# Optimising a Nanobody Against a Halobacterial Output Domain-Containing Protein

The target is a halobacterial output domain-containing protein, and the sequence shown may be one domain of it: MSTTITLEPADEIPADCRVCHYDELGESAKARLPALTRGPPDSDESSGRQTATADDAFLESLGDCDLVKFTDYYVLSVD

The binder is a nanobody, numbered here sequentially along the chain, and its starting sequence was: QVQLQESGGGLVQPGGSLRLSCAASGTGAGLYIMGWYRQAPGKERELVASIFGRGRTKYAESVEGRFTISRDNVKNTLYLQMNSLKPEDTAMYYCRDQIRNSWGQGTQVTVSS

Backbone model:
């Protein structure tokens, strides 16, 4: 089963969000987030939005967080 | 540049049901963290329900058990199912993209009596 996850930078933290810091995440998330949070320097995707295929191990390593704090705050969304 | 358009409001009797919709359009119109707010005349706008990017939901105490927020990311549409409506639910209802700080124009819900 393949799931798509989206990361988008967030300037504001909505009320009642569960924010997890990078150090709280499982190994799969720790290994992948640095690459996922770096967009190409000359990308037309000015929002900083990143989308990737996520396996079950990656999704579990994110826990139940709504946003993750790494270098910035990133909202997590799955589809 | 997300544009939000509410629909589904109307006049309903106490105990009735309505389903509100909020269609998102524009560049980057994914629905990440969304909320429904309402504002009755002479009152402050209040958060009614939230849905988060991984599907977690939260409700105001006054509507829990009666209202259900949901989302269809294929259609980029946010929903609010409102059951067991009361006169106190009468208000203008707004959807909001909480990450992009964008609001819809609102849809009126009136519960008669």
């Amino acid at each position: 089963m393949s799931t798509t996850i989206t990361l988008e930078p967030a300037d504001e933290i909505p009320a009642d969000c569960r924010v997890c810091h990078y150090d709280e995440l499982g190994e799969s998330a720790k290994a992948r987030l640095p690459a996922l949070t770096r967009g190409p320097p000359d990308s037309d995707e000015s929002s900083g939005r990143q989308t990737a295929t996520a396996d079950d191990a990656f999704l579990e390593s994110l826990g139940d967080c709504d946003l993750v704090k790494f270098t910035d705050y990133y909202v997590l969304s799955v589809d | 540049q997300v544009q939000l358009q509410e629909s589904g409001g109307g006049l309903v009797q106490p105990g009735g049901s309505l389903r509100l919709s909020c269609a998102a359009s524009g560049t980057g119109a994914g629905l990440y963290i969304m909320g429904w707010y309402r504002q009755a005349p002479g009152k402050e706008r209040e958060l009614v329900a939230s849905i988060f990017g991984r599907g977690r939901t939260k409700y105001a105490e006054s509507v829990e058990g009666r209202f259900t927020i949901s989302r269809d990311n294929v259609k980029n549409t946010l929903y609010l199912q409102m059951n067991s409506l009361k006169p106190e639910d009468t208000a203008m209802y707004y959807c909001r993209d909480q990450i992009r700080n964008s609001w819809g124009q609102g849809t009126q819900v009136t519960v008669s009596s």

Nobody has measured binding for any of these designs; the structures and the effects described below all come from a structure prediction model.

## 1. Tyrosine in place of Gly30

Gly30 sits in CDR1, and this mutation put tyrosine there. The mutant was more likely to bind, by the model, and it became the parent.

Glycine has no side chain, and at this position it had made no steady contact with the target. Tyr30 packed on the target's Thr6, Arg49 and Ser77 and formed hydrogen bonds with Thr6 and Asp79. Nearby, the binder's Arg71 gained a salt bridge with Asp79. There was a cost in CDR2, where Arg54 lost its packing on the target's Leu62 and Leu76. The likely benefit is that a large aromatic side chain with a polar hydroxyl filled a place where the binder had offered nothing.

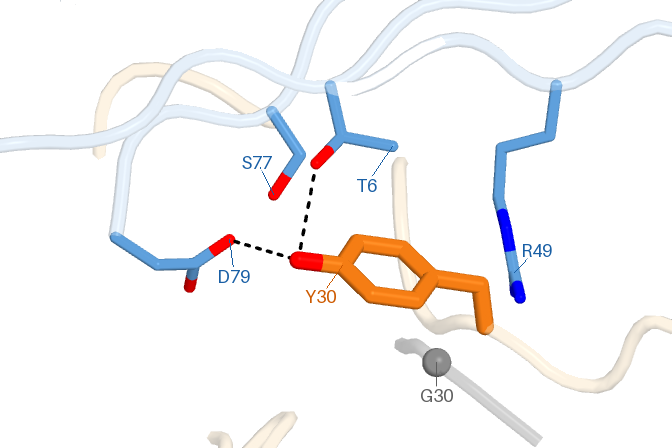
Close-up of tyrosine in place of Gly30, with the old side chain in gray, the new one in orange and the target's Thr6, Arg49, Ser77 and Asp79 in blue. Here and below, any dashes link polar atoms that lie close in one sampled model; the text follows the consensus of the predictions, so the two can differ.

## 2. Phenylalanine in place of Tyr32

Tyr32 is also in CDR1, and phenylalanine differs from it only by lacking the hydroxyl. The model saw essentially no change in the likelihood of binding, so the parent kept its tyrosine.

In the parent, Tyr32 packed on Thr6, Glu8, Val75, Leu76 and Ser77 of the target, which lie on two of its strands, and hydrogen-bonded to Glu8. Phe32 kept all of that packing and added Leu7, but gave up the hydrogen bond. The even result suggests that the aromatic ring supplied most of this residue's value and the hydroxyl rather little.

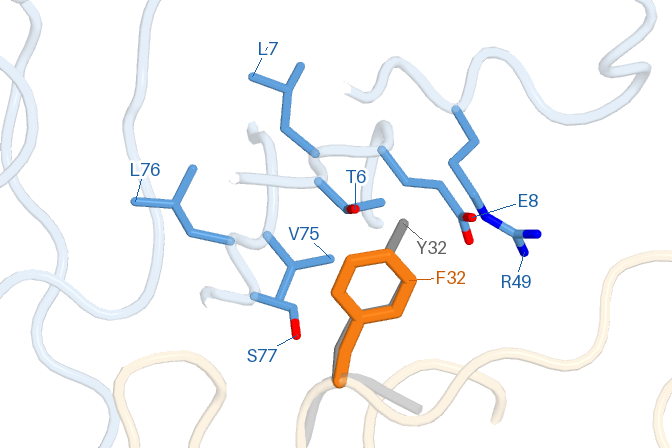
Close-up of phenylalanine in place of Tyr32, with the target's Thr6, Leu7, Glu8, Arg49, Val75, Leu76 and Ser77.

## 3. Valine in place of Ile33 and glutamine in place of Arg56

This round paired a mutation in CDR1, valine for Ile33, with one in CDR2, glutamine for Arg56. Together they left the predicted binding about where it was, and neither was carried forward.

Ile33 had packed on the target's Pro14 and Val75, whereas the shorter Val33 packed on Cys17. Arg56 had formed a salt bridge with Asp66 and a hydrogen bond to the backbone of Asp16, though it also lay close to the target's Arg18, a like charge. Gln56 made no steady contact at all. Elsewhere, the binder's Lys58 lost its salt bridge with Asp16. Losses on this scale might have been expected to hurt, and the contacts don't explain why they did not. Because the two mutations came together, their separate effects are unknown.

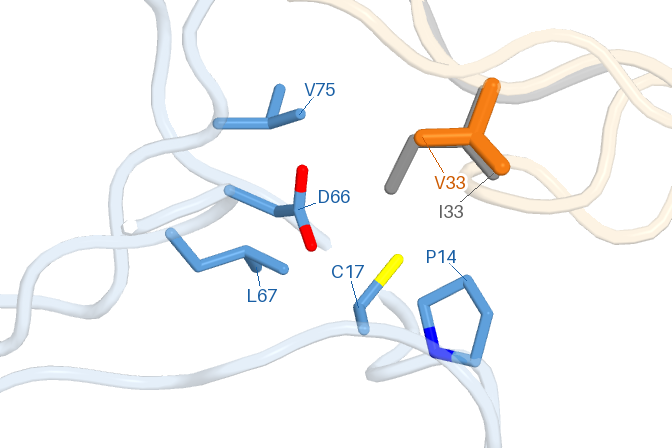
Close-up of valine in place of Ile33, with the target's Pro14, Cys17, Asp66, Leu67 and Val75.

## 4. Arginine in place of Gln98 and serine in place of Asn101

Both of these mutations fell in CDR3: arginine for Gln98 and serine for Asn101. With the two in place the modelled interaction got stronger, and the double mutant became the parent.

Gln98 had only brushed against Glu12 and Pro14 in a target loop. Arg98 packed on Pro14 and formed a salt bridge with Asp16. Asn101 had been at the edge of contact with Glu12, and Ser101 packed on that residue more firmly. Ile33 lost its packing on Pro14. A positive charge facing an acidic loop is a plausible source of the gain, but the round cannot divide the credit between the two mutations.

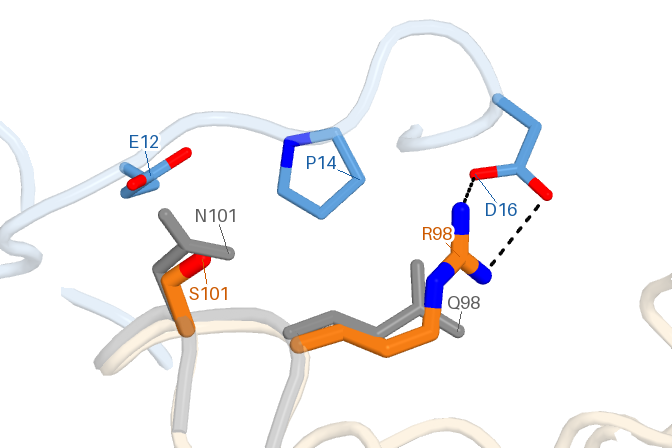
Close-up of arginine in place of Gln98 and serine in place of Asn101, with the target's Glu12, Pro14 and Asp16.

## 5. Leucine in place of Ile33

Leucine and isoleucine have the same atoms, branched differently, and here one replaced the other in CDR1. The model rated the mutant far less likely to bind, and the parent stayed as it was.

Ile33 had packed on the target's Val75. Leu33 turned instead to Pro14 and Cys17, while the neighbouring Tyr30 lost its packing on Thr6 and Ser77 and its hydrogen bond to Thr6. Losing Val75 cannot be the whole story, since valine lost it too in round 3 without a penalty, albeit alongside a second mutation. The difference in side-chain shape may have disturbed the loop around Tyr30.

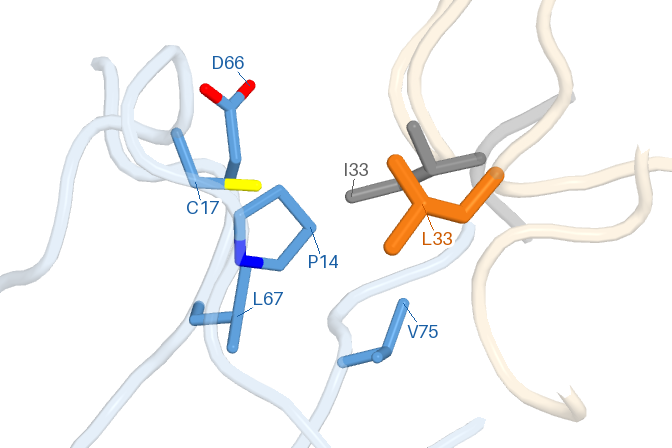
Close-up of leucine in place of Ile33, with the target's Pro14, Cys17, Asp66, Leu67 and Val75.

## 6. Asparagine in place of Leu31

Leu31 lies between Tyr30 and Tyr32 in CDR1, and this mutation made it asparagine. Predicted binding became much weaker, so Leu31 was retained.

Its own contacts say little about why: Leu31 had scarcely reached the target's Ser77, and Asn31 reached nothing steadily. The larger changes were next door. Tyr30 lost its contacts with Thr6 and its packing on Ser77, even as Arg54 regained packing on Leu62 and Leu76. Perhaps swapping a greasy side chain for a polar one mattered indirectly, through the position of Tyr30.

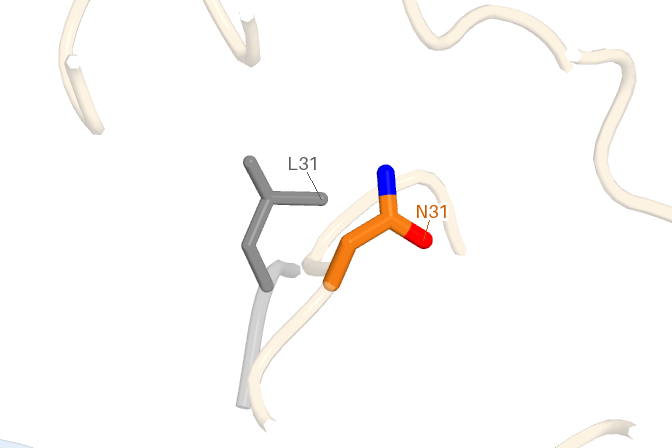
Close-up of asparagine in place of Leu31, with no target residue close enough to be drawn.

## 7. Isoleucine in place of Tyr32

Here the aromatic residue at position 32 gave way to isoleucine, which is greasy but has no ring. The mutant was less likely to bind, by the model, and was set aside.

Of the five target residues that Tyr32 had packed on, Ile32 kept only Val75, and the hydrogen bond to Glu8 went as well. Tyr30 picked up a hydrogen bond to Glu8 but lost its contacts with Thr6 and its packing on Ser77. Set beside the even result for phenylalanine, this suggests that a smaller side chain without a ring could not span the same surface.

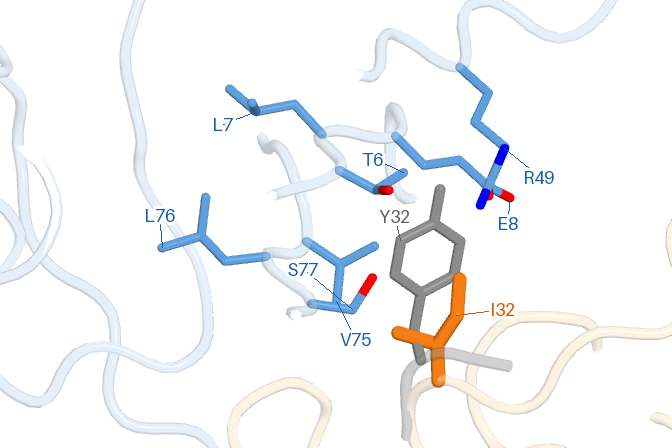
Close-up of isoleucine in place of Tyr32, with the target's Thr6, Leu7, Glu8, Arg49, Val75, Leu76 and Ser77.

## 8. Serine in place of Tyr30 and valine in place of Gly53

This round replaced Tyr30 in CDR1 with serine and Gly53 in CDR2 with valine. The pair made binding far less likely in the model's estimate, and the parent was unchanged.

Tyr30 had been packing on Thr6, Arg49 and Ser77 and hydrogen-bonding to Thr6 and Asp79. Gly53 had paired backbone to backbone with Val78, on a target strand. The model could not place either replacement with confidence, so there are no reliable new contacts to compare. Serine is too small to replace tyrosine's packing, and valine adds bulk where there was none; either or both could have done the damage.

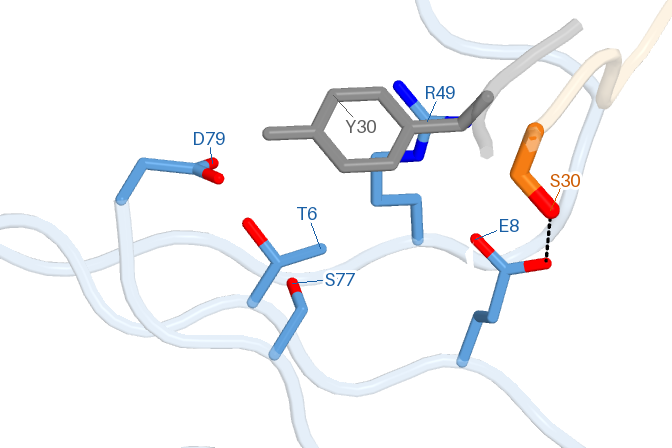
Close-up of serine in place of Tyr30, with the target's Thr6, Glu8, Arg49, Ser77 and Asp79.

## 9. Glutamate in place of Ser101

Ser101, in CDR3, became glutamate in this round. The model found the mutant and the parent about equally likely to bind, and serine stayed.

Ser101 had packed on the target's Glu12, and so did Glu101. Two acidic side chains side by side would usually be unfavourable, yet no penalty appeared. The unchanged contact fits the flat result, though it does not show how the extra negative charge was accommodated.

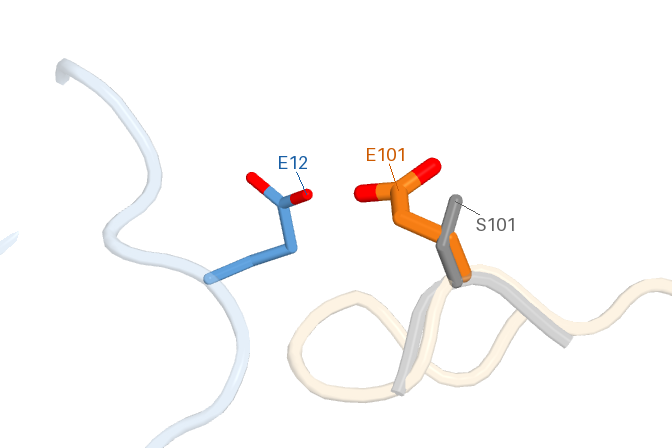
Close-up of glutamate in place of Ser101, with the target's Glu12.

## 10. Aspartate in place of Tyr30

Position 30 changed again, this time from tyrosine to aspartate. The modelled interaction got much weaker, and Tyr30 was kept.

Asp30 did form a salt bridge with the target's Arg49, but it also sat close to Glu8, which carries the same charge. Tyrosine's packing on Thr6, Arg49 and Ser77 disappeared, along with its hydrogen bonds to Thr6 and Asp79. Farther away, Lys58 lost its salt bridge with Asp16. One new ion pair evidently did not make up for a lost aromatic side chain, and the acidic neighbour probably made matters worse.

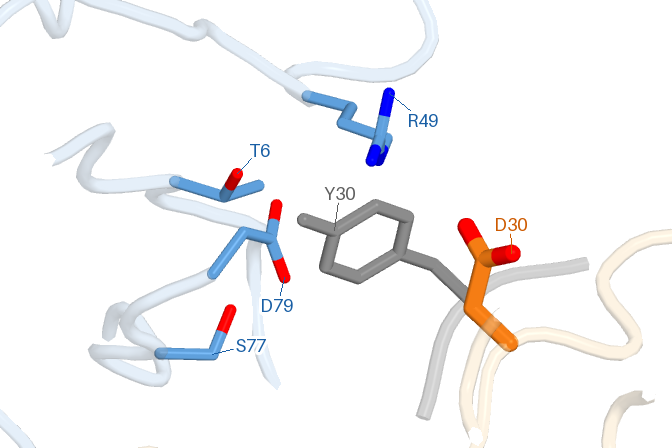
Close-up of aspartate in place of Tyr30, with the target's Thr6, Arg49, Ser77 and Asp79.

## 11. Leucine in place of Phe52

Phe52 belongs to CDR2, and leucine took its place. By the model's reckoning the mutant was far less likely to bind, so the phenylalanine remained.

Phe52 had packed on the target's Asp16, Cys17 and Asp66. Leu52 held on to Asp66 alone. The nearby Arg56 also lost its hydrogen bond to the backbone of Asp16, although Ile33 gained packing on Cys17. Leucine is greasy too, so the loss probably reflects the missing breadth of the aromatic ring.

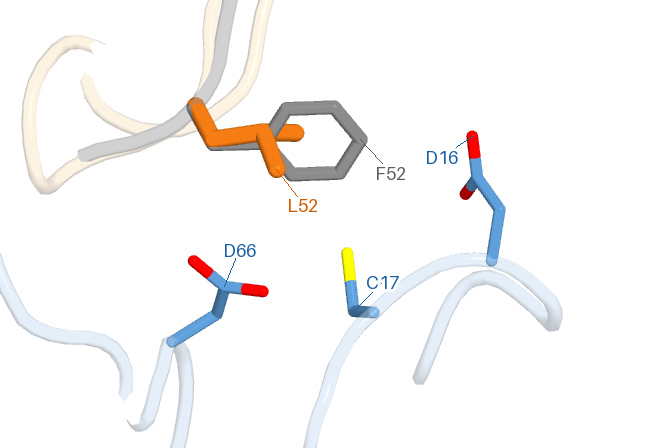
Close-up of leucine in place of Phe52, with the target's Asp16, Cys17 and Asp66.

## 12. Asparagine in place of Tyr32

Asparagine, small and polar, replaced Tyr32 in this round. Predicted binding fell sharply, and the parent carried on with tyrosine.

Asn32 packed only on Val75, giving up Thr6, Glu8, Leu76 and Ser77 as well as the hydrogen bond to Glu8. Arg71 lost its salt bridge with Asp79 and its hydrogen bond to the backbone of Val78. Asparagine's polarity did not rescue the contact with Glu8, and its small size probably left much of the surface uncovered.

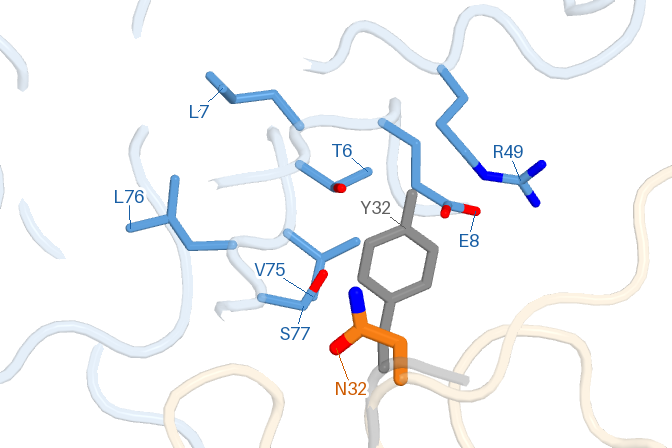
Close-up of asparagine in place of Tyr32, with the target's Thr6, Leu7, Glu8, Arg49, Val75, Leu76 and Ser77.

## 13. Leucine in place of Tyr32

With leucine, position 32 was again greasy but not aromatic. The mutant came out less likely to bind, by the model, and was not carried forward.

Leu32 packed on Glu8 and Val75 but no longer on Thr6, Leu76 or Ser77, and the hydrogen bond to Glu8 was gone. Tyr30 lost its packing on Ser77 and its hydrogen bond to Asp79. As with isoleucine, greasiness alone seems to have been a poor substitute for the ring.

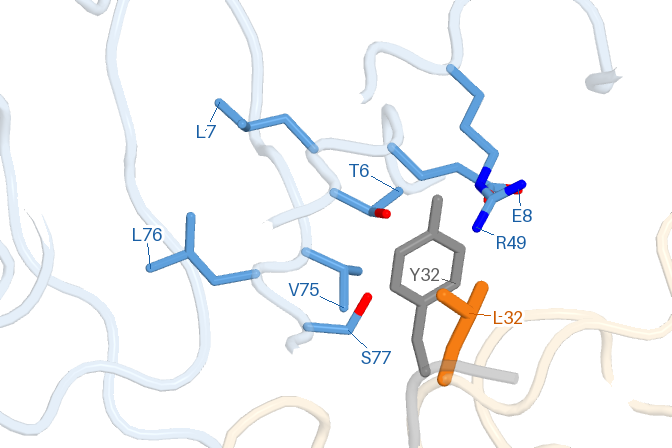
Close-up of leucine in place of Tyr32, with the target's Thr6, Leu7, Glu8, Arg49, Val75, Leu76 and Ser77.

## 14. Histidine in place of Tyr32

Histidine brought to position 32 a ring that is smaller than tyrosine's and more polar. The model judged this version more likely to bind, and it became the parent.

His32 packed on Thr6, Glu8 and Val75 and hydrogen-bonded to both Glu8 and Ser77. It gave up the packing on Leu76, which Arg54 took up, together with Leu62. In CDR3, the backbone of Ile99 paired with that of Asp11. Some contacts were lost, among them Arg71's salt bridge with Asp79. A side chain both aromatic and polar plausibly suits a patch that mixes greasy and polar residues.

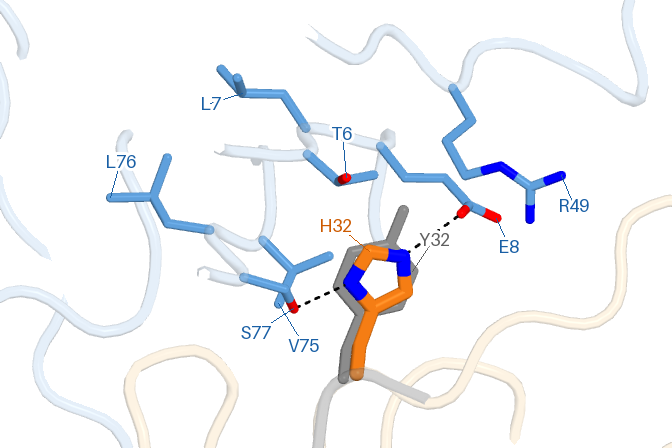
Close-up of histidine in place of Tyr32, with the target's Thr6, Leu7, Glu8, Arg49, Val75, Leu76 and Ser77.

## 15. Threonine in place of Ser50

Ser50, in CDR2, gained one methyl group by becoming threonine. This made no real difference to predicted binding, and serine was kept.

Both side chains came only marginally within reach of the target's Asp16. A small change at the fringe of the interface would be expected to matter little.

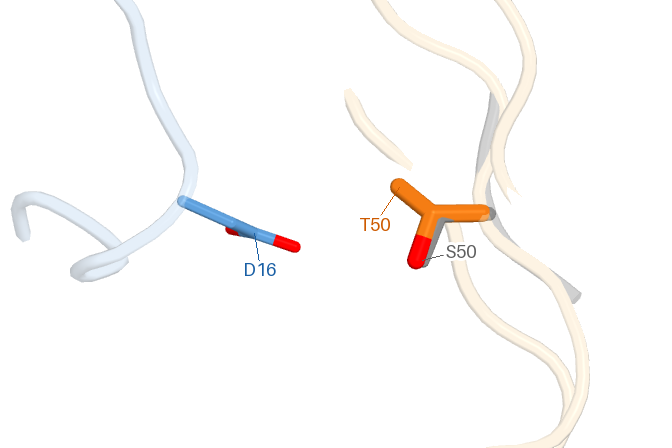
Close-up of threonine in place of Ser50, with the target's Asp16.

## 16. Proline in place of Ile99

Ile99 sits in CDR3, and proline replaced it. The mutant was much less likely to bind, by the model, and the parent kept its isoleucine.

Ile99 had packed on Ala10 and Val75 while its backbone paired with those of Asp11 and Glu12. Pro99 retained the backbone pairing and Val75 but lost Ala10. Arg54 also lost its packing on Leu62, and Arg71 its hydrogen bond to the backbone of Val78. These losses look modest beside so large a drop; proline's rigidity may have strained the loop in ways the contacts do not show.

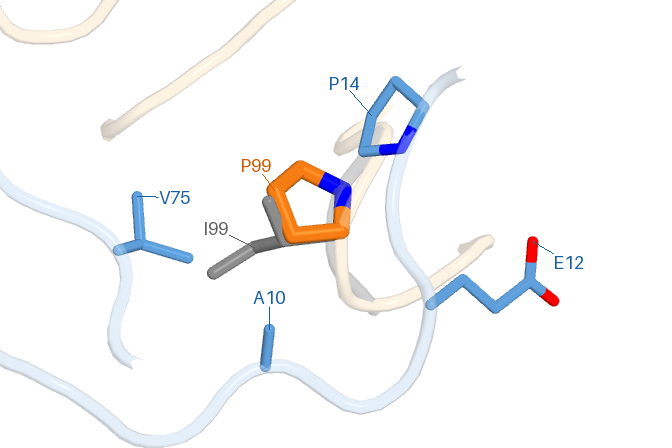
Close-up of proline in place of Ile99, with the target's Ala10, Glu12, Pro14 and Val75.

## The final design

The best design was the parent from round 14, carrying Tyr30, His32, Arg98 and Ser101. The model rated it far more likely to bind than the starting nanobody, with moderate confidence in the interface. Its sequence is: QVQLQESGGGLVQPGGSLRLSCAASGTGAYLHIMGWYRQAPGKERELVASIFGRGRTKYAESVEGRFTISRDNVKNTLYLQMNSLKPEDTAMYYCRDRIRSSWGQGTQVTVSS

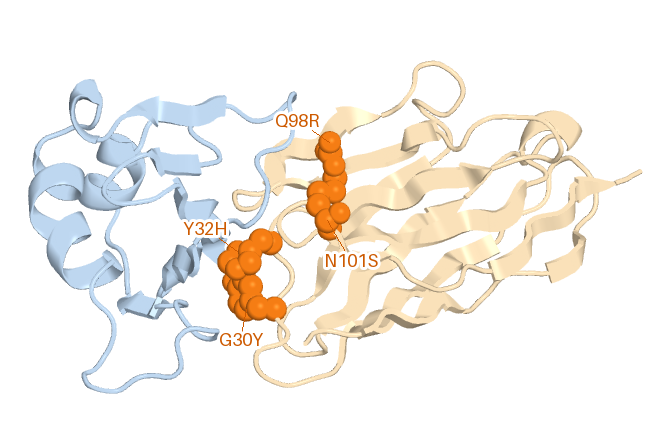
The whole final complex, with the target in pale blue, the binder in pale orange and the side chains that differ from the start as orange spheres.

## What this target wants from a binder

The predictions favor aromatic side chains in CDR1 against the target's strand residues Thr6, Glu8, Val75 and Ser77. At position 30, tyrosine improved on glycine and aspartate was much worse; serine also failed, but only in company with a mutation at Gly53. At position 32, histidine did best, tyrosine and phenylalanine were about equal, and isoleucine, leucine and asparagine all fell behind. A ring is the safer choice there, preferably one with some polarity.

Between and beside those rings, the predictions favor keeping Leu31 over asparagine and Ile33 over leucine. Valine at 33 was tolerated, though only tested together with the change at Arg56. In CDR2, Phe52 should stay aromatic to cover Asp16, Cys17 and Asp66. Gly53 pairs with the backbone of Val78, and valine there is a risk that was never tested alone.

The target's loop from Ala10 to Asp16 is rich in acid, which makes arginine at position 98 attractive, although its benefit was seen only alongside Ser101. Position 101 itself accepted serine or glutamate equally, and position 50 serine or threonine. Ile99 should not become proline. Positive charge is not welcome everywhere, since the target's own Arg18 and Arg49 lie within the site, and an acidic side chain placed near Glu8 is best avoided.